# Mutating a minibinder against a cupin type-2 domain-containing protein

The target is a cupin type-2 domain-containing protein from Alphaproteobacteria.

Target sequence: MTDHIPQYSWETIPERELRSGVVQKVFRGDDVLIGQTTLHPGMTTAPHSHPYEQIFMILKGRVTLHVGDQSFDCPAGTVVRIPPNVIHWADGPREEDGPALNMDVWTPLRPDYAEHTTYQTDRFSR

Starting binder sequence: RTIKEEIQEEYNLSDEDFREVLEIVQRLMEEEGGENPSYTQEKLRAIFRRAAREFLAEKRRRR

Backbone model:
């Protein structure tokens, strides 16, 4: 018999500001983490790499994504795989384009963001 | 224009040169930014320009 499966909504999942102009909500499974991020014009950026594979998506708006030495113009509908251990960052959307809505999937589960999923009480109740 | 295009034009760098510059950028960020640094576009450009200058100085030493 399957234990109770709670339903969540991106609308009500807690958000946090990662940095100026960047607001994120995260949701975890067992082996993956999903982030939904709003990117505002004028945001700061954080070039970095990590040992996790990342699937980068744009659901609304337009940004520029940099992965290694490549750059991508990323309108809504964009899907890009970011390999593990490759530097990447995004320029914020232009003022005229307004905020962008990004979705990311990381695997394996990234522990730094997973600590912001405690609202998913099924993970603490076992 | 992307930051890659800006830096390549300003310092007359090939794609191969820029790849080396990017490695230096990563090192500089690790040294100065601590964990999870955040940058304005102006600050990011300054880091790339510094990395380009270090690359060119190193390239001269290899000659």

Every structure and effect described here comes from computational prediction rather than measurement.

## L44M

With L44M in helix 3, the binder is predicted to underperform the starting design. Binder L44 rests against target W89, and methionine keeps that contact while also reaching target P47. The added contact brings no benefit, perhaps because a flexible chain fills this spot less snugly than branched leucine. The starting design remains the template, the best design so far, on which the next variant is built.

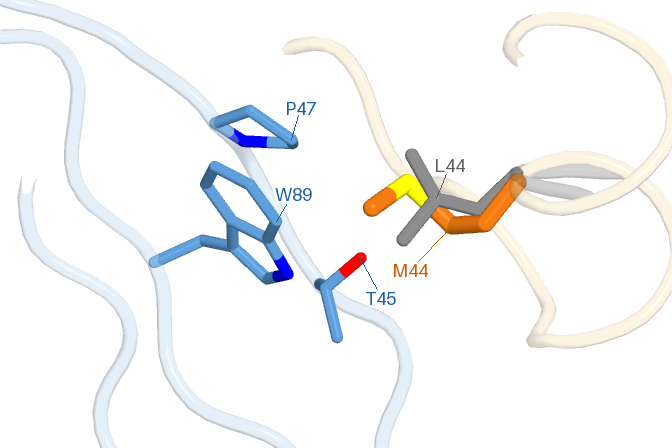
L44M is shown with target T45, P47 and W89, with the old side chain in gray, the new one in orange and target residues in blue. Throughout, dashed lines are the polar contacts of just the one model drawn; some don't hold up in repeat predictions, and the text doesn't count them.

## M29G

Binding is modelled for M29G, in helix 2, and the mutation helps. Binder M29 lies against target P47, whereas glycine has no side chain and makes no lasting contact with the target. One reading is that methionine crowds this loop, so its contact costs more than it contributes. M29G is carried forward into the template.

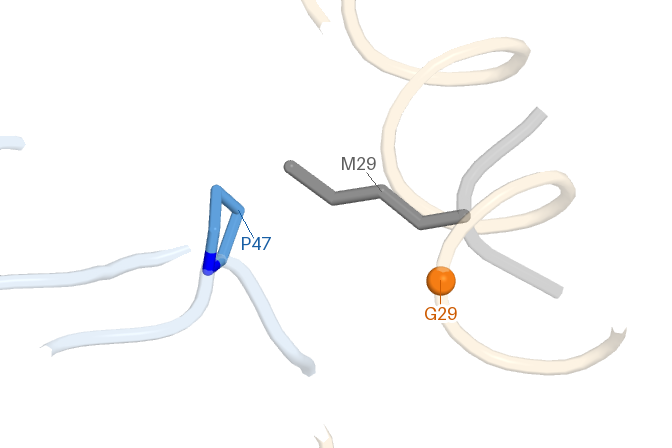
M29G is shown beside target P47.

## K4H

In a word, the prediction for K4H, in helix 1, is worse. Binder K4 leans on target D69. Histidine leaves that residue to touch target H66 and hydrogen-bond with target S71, and binder T2 also meets H66. Histidine is mostly uncharged at neutral pH, so these gains may not make up for losing a long, positive side chain beside the acidic D69. The template keeps K4.

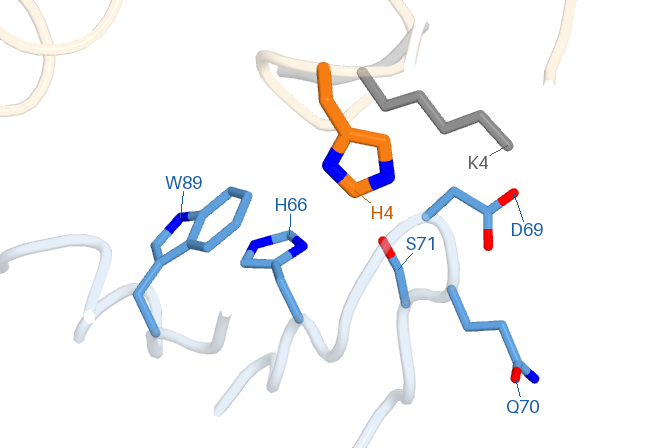
K4H is shown with target H66, D69 and S71.

## Y39V

With Y39V in the loop before helix 3, the variant falls behind the template in the prediction. Binder Y39 forms a backbone-to-backbone hydrogen bond with target T45 and sits against target P47. Valine preserves the hydrogen bond, which needs no particular side chain, but loses P47. Although binder V25 gains a contact with target I87, the result suggests that tyrosine's reach is useful. Y39 stays.

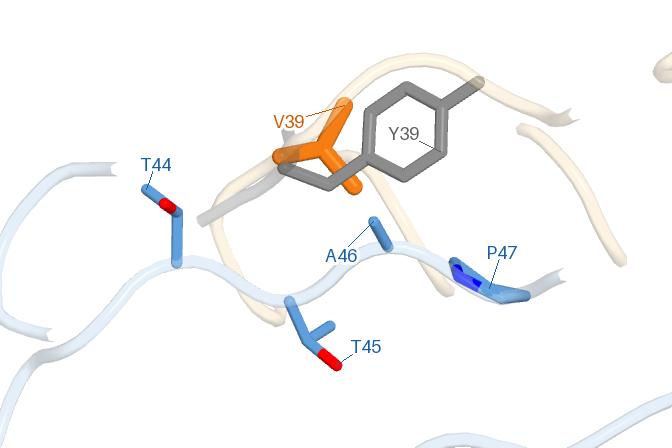
Y39V is shown along target T44, T45, A46 and P47.

## F48M

F48M, in helix 3, neither helps nor hurts computed binding to any clear degree. Both side chains press against target W89, so a large nonpolar group seems able to stand in for the ring. Elsewhere, binder T2 and K4 gain contacts with target H66, and binder D15 with target D69. The hydrogen bonds from binder S38 to target T44 and from binder Q41 to target D91 disappear. These changes may roughly cancel, and the template retains F48.

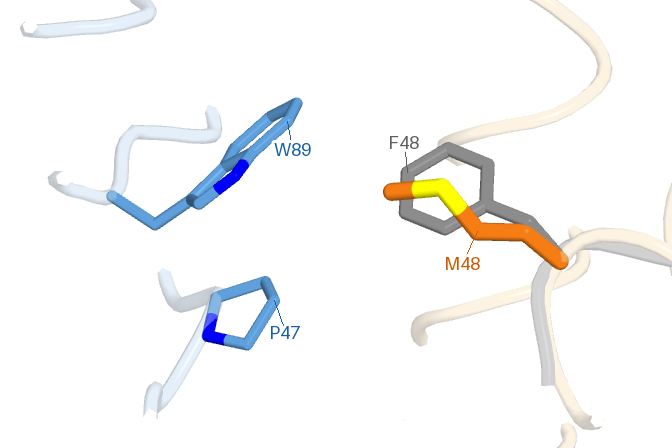
F48M is shown with target P47 and W89.

## K4R

The predicted effect of K4R is best summed up as neutral. Like lysine, arginine lies against target D69, and it adds hydrogen bonds to that residue's backbone and to target S71. Binder T2 gains target H66, while target P47 trades its contact with binder Y39 for one with binder F48. Together with K4H, this suggests that position 4 suits a long, positive side chain that stays by D69. The mutation is not adopted.

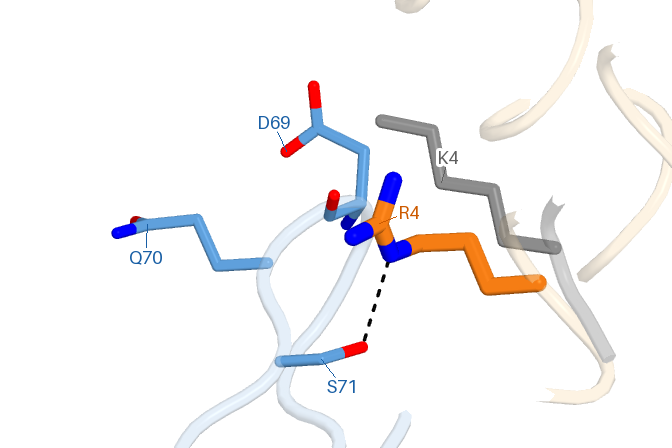
K4R is shown with target D69, Q70 and S71.

## Q41H

With Q41H in helix 3, the binder is expected to do worse than the template. Binder Q41 hydrogen-bonds to D91 on a target strand, a natural pairing of an amide donor with a carboxylate. Histidine finds no stable partner, possibly because its rigid ring cannot put a donor in the same place. New contacts from binder T2 to target H66 and from binder F48 to target P47 do not rescue the variant, so Q41 stays.

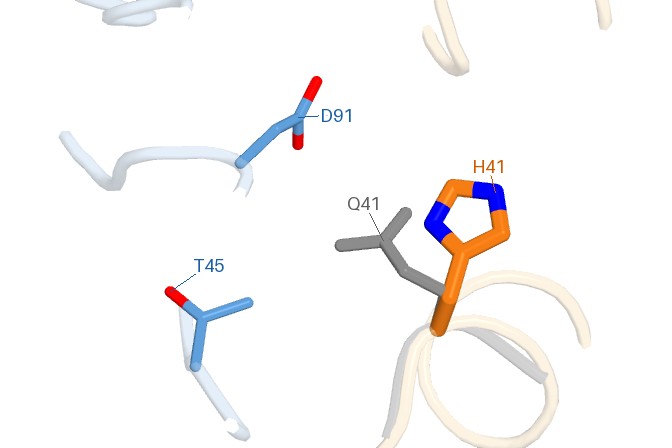
Q41H is shown with target T45 and D91.

## Q26F

Modelling Q26F, in helix 2, shows a mutation that badly hurts predicted binding. Binder Q26 hydrogen-bonds to target S49 and touches target I87. With phenylalanine, the binder shifts its placement, and the ring meets target R28, L109, P111, A114 and T117 instead. Binder Y39 loses target P47, and binder Q41 loses its bond to target D91. The ring may be too bulky for the original site, and its new neighbors come at the expense of the earlier fit. The template is unchanged.

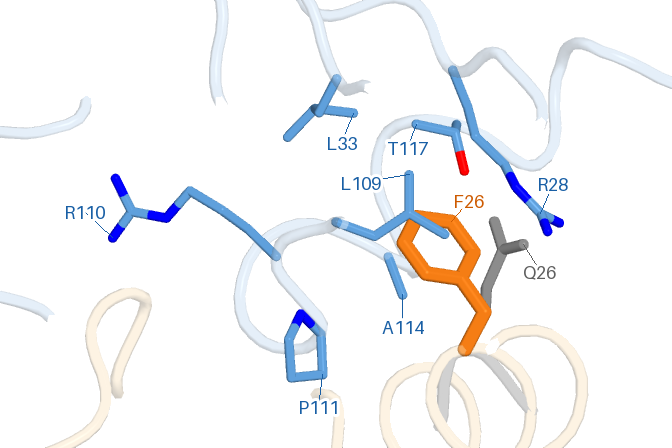
Q26F is shown with target R28, L109, P111, A114 and T117, with the old binder laid onto the new pose.

## T40Y

Put briefly, the prediction for the loop mutation T40Y is far worse. Binder T40 only grazes target T44, yet with tyrosine the binder can no longer be placed reliably on the target. So light a contact does not explain so large a loss. Tyrosine might crowd the interface or disturb the loop leading into helix 3, but both ideas are conjecture. T40 is retained.

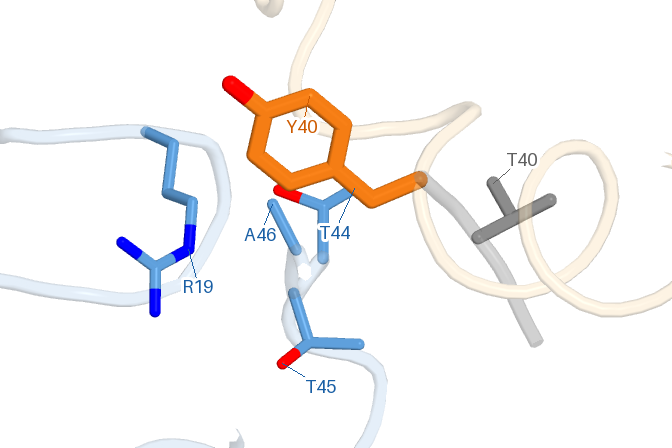
T40Y is shown with target R19, T44, T45 and A46, with the variant laid onto the earlier design's pose.

## Q26A

With Q26A in place, the binder is predicted to roughly match the template. Alanine gives up glutamine's hydrogen bond to target S49 but still touches target I87. The bond therefore appears dispensable, perhaps because a polar group must shed water to form it, or because alanine compensates by favoring the helix. The template keeps Q26 at this step.

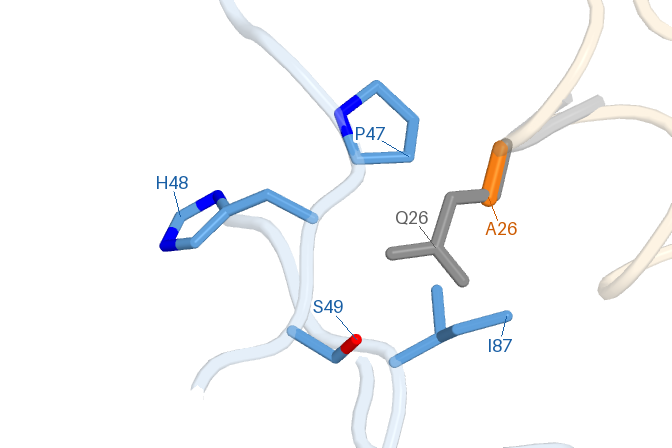
Q26A is shown with target P47, H48, S49 and I87.

## Q41Y

Binding is computed for Q41Y, and the mutation hurts. As with histidine, the hydrogen bond to target D91 is lost, and no persistent contact replaces it at this position. Binder T2 again meets target H66, and binder F48 meets target P47. Two different rings thus give the same pattern, suggesting that glutamine's flexible amide suits D91 better than a donor on a ring. Q41 remains.

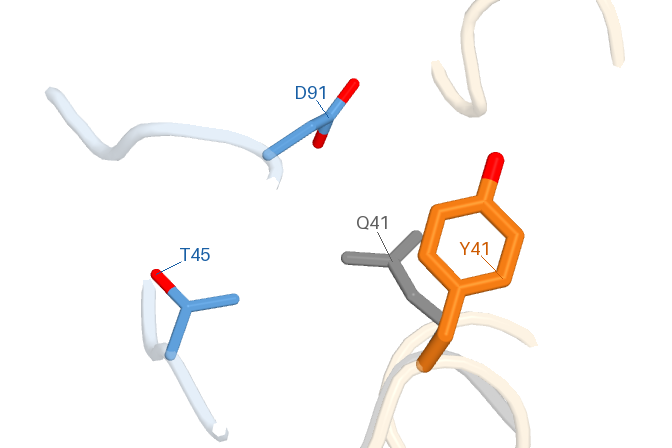
Q41Y is shown with target T45 and D91.

## L22M

The short verdict on L22M, in helix 2, is a far worse prediction. Binder L22 nestles against target G68 and W89, while the methionine variant has no dependable bound arrangement. Both residues are nonpolar and similar in size, so hydrophobicity alone seems insufficient. Leucine's branched shape may be what fits between the target's glycine and tryptophan. The template keeps L22.

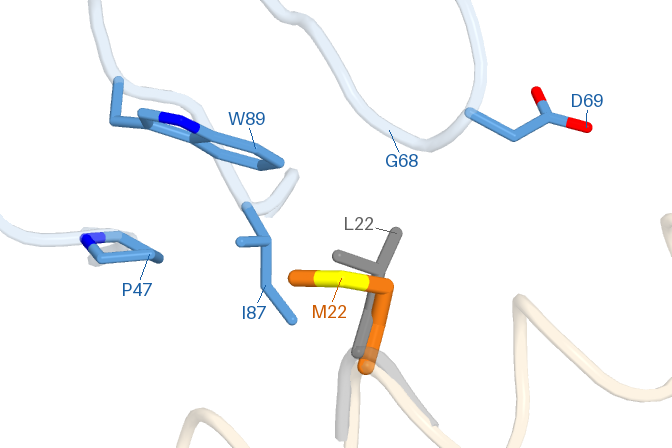
L22M is shown with target G68, D69, I87 and W89, with the variant laid onto the earlier design's pose.

## Q26L

With Q26L in place, the binder is predicted to outperform the template. Leucine drops the hydrogen bond to target S49, keeps the contact with target I87 and adds one with target H48. Binder L44 also comes to touch target T45. The variants at position 26 suggest a preference for a medium-sized nonpolar side chain: alanine is tolerated, leucine covers more of the patch, and phenylalanine seems too large. Q26L joins M29G in the template.

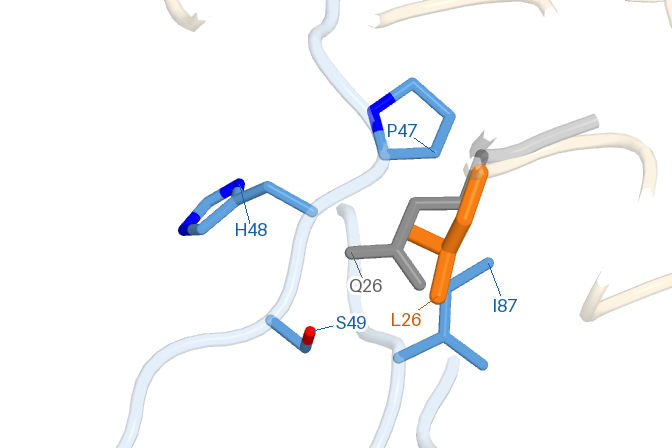
Q26L is shown with target P47, H48, S49 and I87.

## L22V

L22V sharply reduces modelled binding. In the updated template, binder L22 touches target G68, D69, I87 and W89, bridging loop and strand. With valine, the binder's position on the target is uncertain, so there are no new contacts to interpret. Valine is shorter, branches closer to the backbone and is less suited to helices, any of which could weaken this bridge. L22 stays.

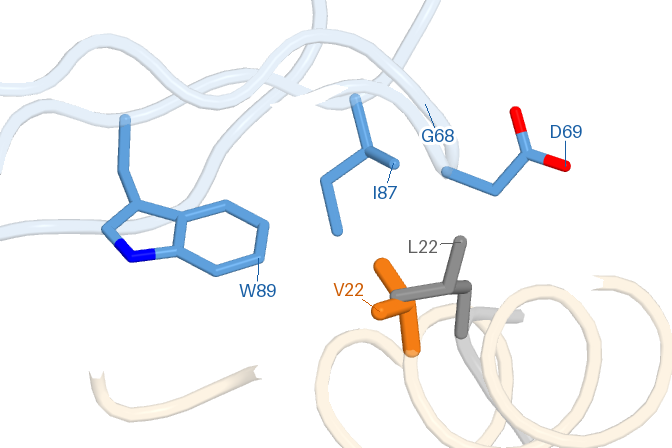
L22V is shown with target G68, D69, I87 and W89.

## L44F

For L44F, the computed outcome comes down to two words: much worse. Binder L44 now fits among target T45, P47 and W89, and phenylalanine leaves the binder without a trustworthy placement. A broad, rigid ring may not fit that space. Since methionine also falls short, leucine's particular shape probably matters here, and the template keeps it.

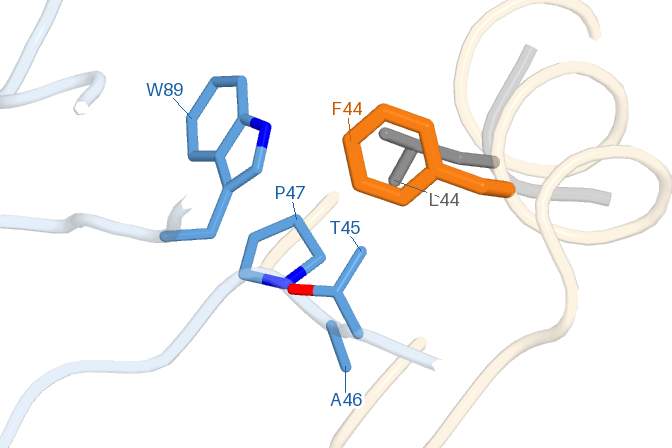
L44F is shown with target T45, A46, P47 and W89.

## F48R

With F48R in place, the binder is predicted to fall far below the template. Binder F48 covers target W89, but the arginine variant yields no well-defined complex. The tolerance for methionine suggests that this position needs nonpolar bulk more than an aromatic ring. Arginine would bring a charge that is likely costly to bury. F48 is retained.

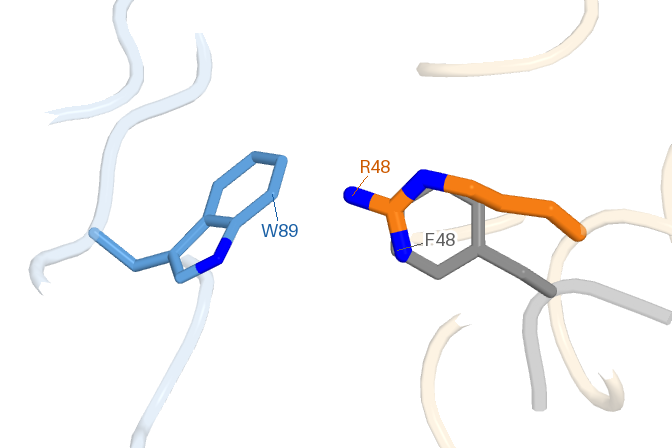
F48R is shown beside target W89.

## G29S

Binding is modelled for G29S, and the mutation improves it. Binder G29 has no lasting target contact, whereas serine hydrogen-bonds to the backbone of target P47. Binder V25 also gains P47, binder P37 meets target A46, and binder K4 regains a hydrogen bond to the backbone of target D69. Serine plausibly stays small enough to avoid methionine's crowding while offering a well-placed hydroxyl. It replaces glycine in the template.

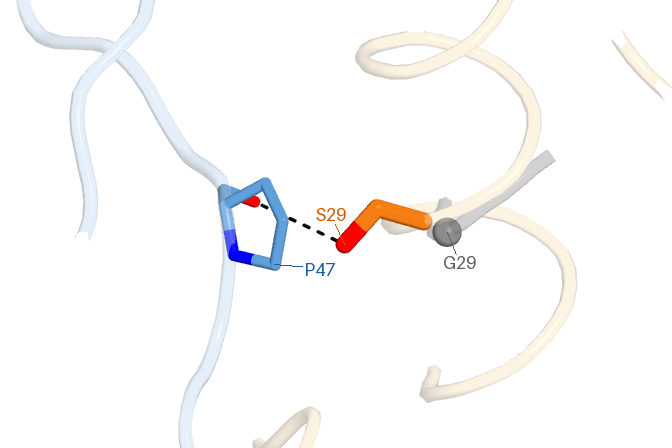
G29S is shown beside target P47.

## L22W

In short, L22W is predicted to be far worse. Binder L22 contacts target G68, D69, I87 and W89, and with tryptophan no reliable binding arrangement emerges. The large indole probably overfills the site. Flexible, smaller and larger replacements all fare poorly, which points to a close match in shape for leucine. The mutation is discarded.

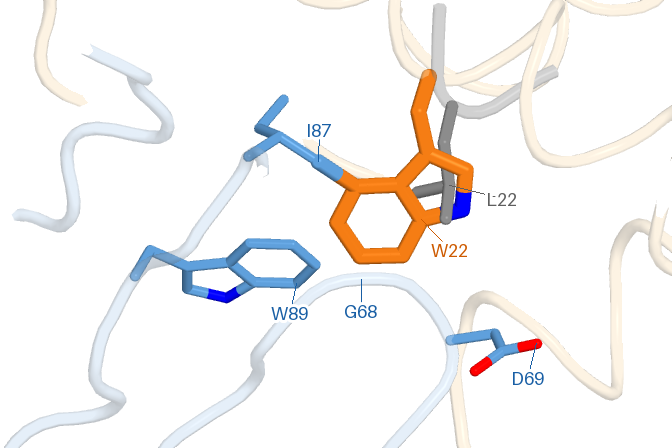
L22W is shown with target G68, D69, I87 and W89.

## The final design

The best design carries Q26L and M29S, the latter reached by way of glycine. It is predicted to be far better than the starting binder, and its interface is modelled with confidence.

Final binder sequence: RTIKEEIQEEYNLSDEDFREVLEIVLRLSEEEGGENPSYTQEKLRAIFRRAAREFLAEKRRRR

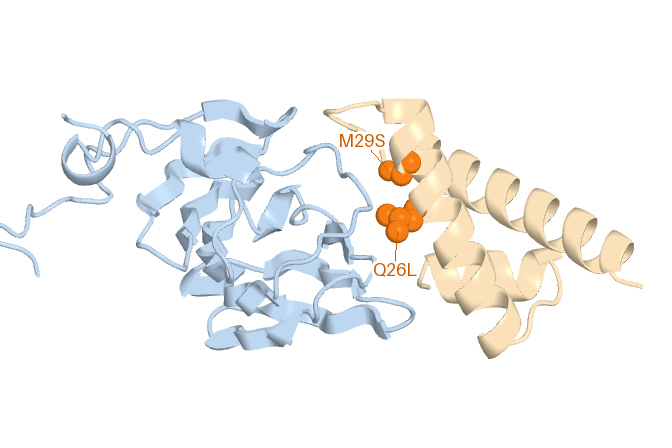
The whole final complex is shown with the target in pale blue, the binder in pale orange and the side chains that differ from the start as orange spheres.

## What this target wants from a binder

The predictions favor a closely fitted nonpolar center over target P47, I87 and W89. Leucine is preferred at binder positions 22 and 44, with 22 especially sensitive. Binder position 48 accepts phenylalanine or methionine against W89. At binder position 26, leucine does best, touching target H48, S49 and I87 in the final model.

Around that center, the predictions favor well-placed polar groups: lysine or arginine at binder position 4 near target D69, glutamine at 41 for target D91, and a small residue at 29, preferably serine, beside target P47. Target D69 also contacts binder F18 and forms a salt bridge with binder R19, though neither is tested by mutation. In the binder loop, Y39 is favored for pairing a backbone bond to target T45 with a contact on P47.

The changes to avoid, according to the predictions, are bulky rings at binder positions 22, 26, 40, 41 and 44, methionine at 22, 29 or 44, valine at 22 or 39, histidine at 4 and arginine at 48. Side chains that fit the available space tend to fare better than those that simply add contacts.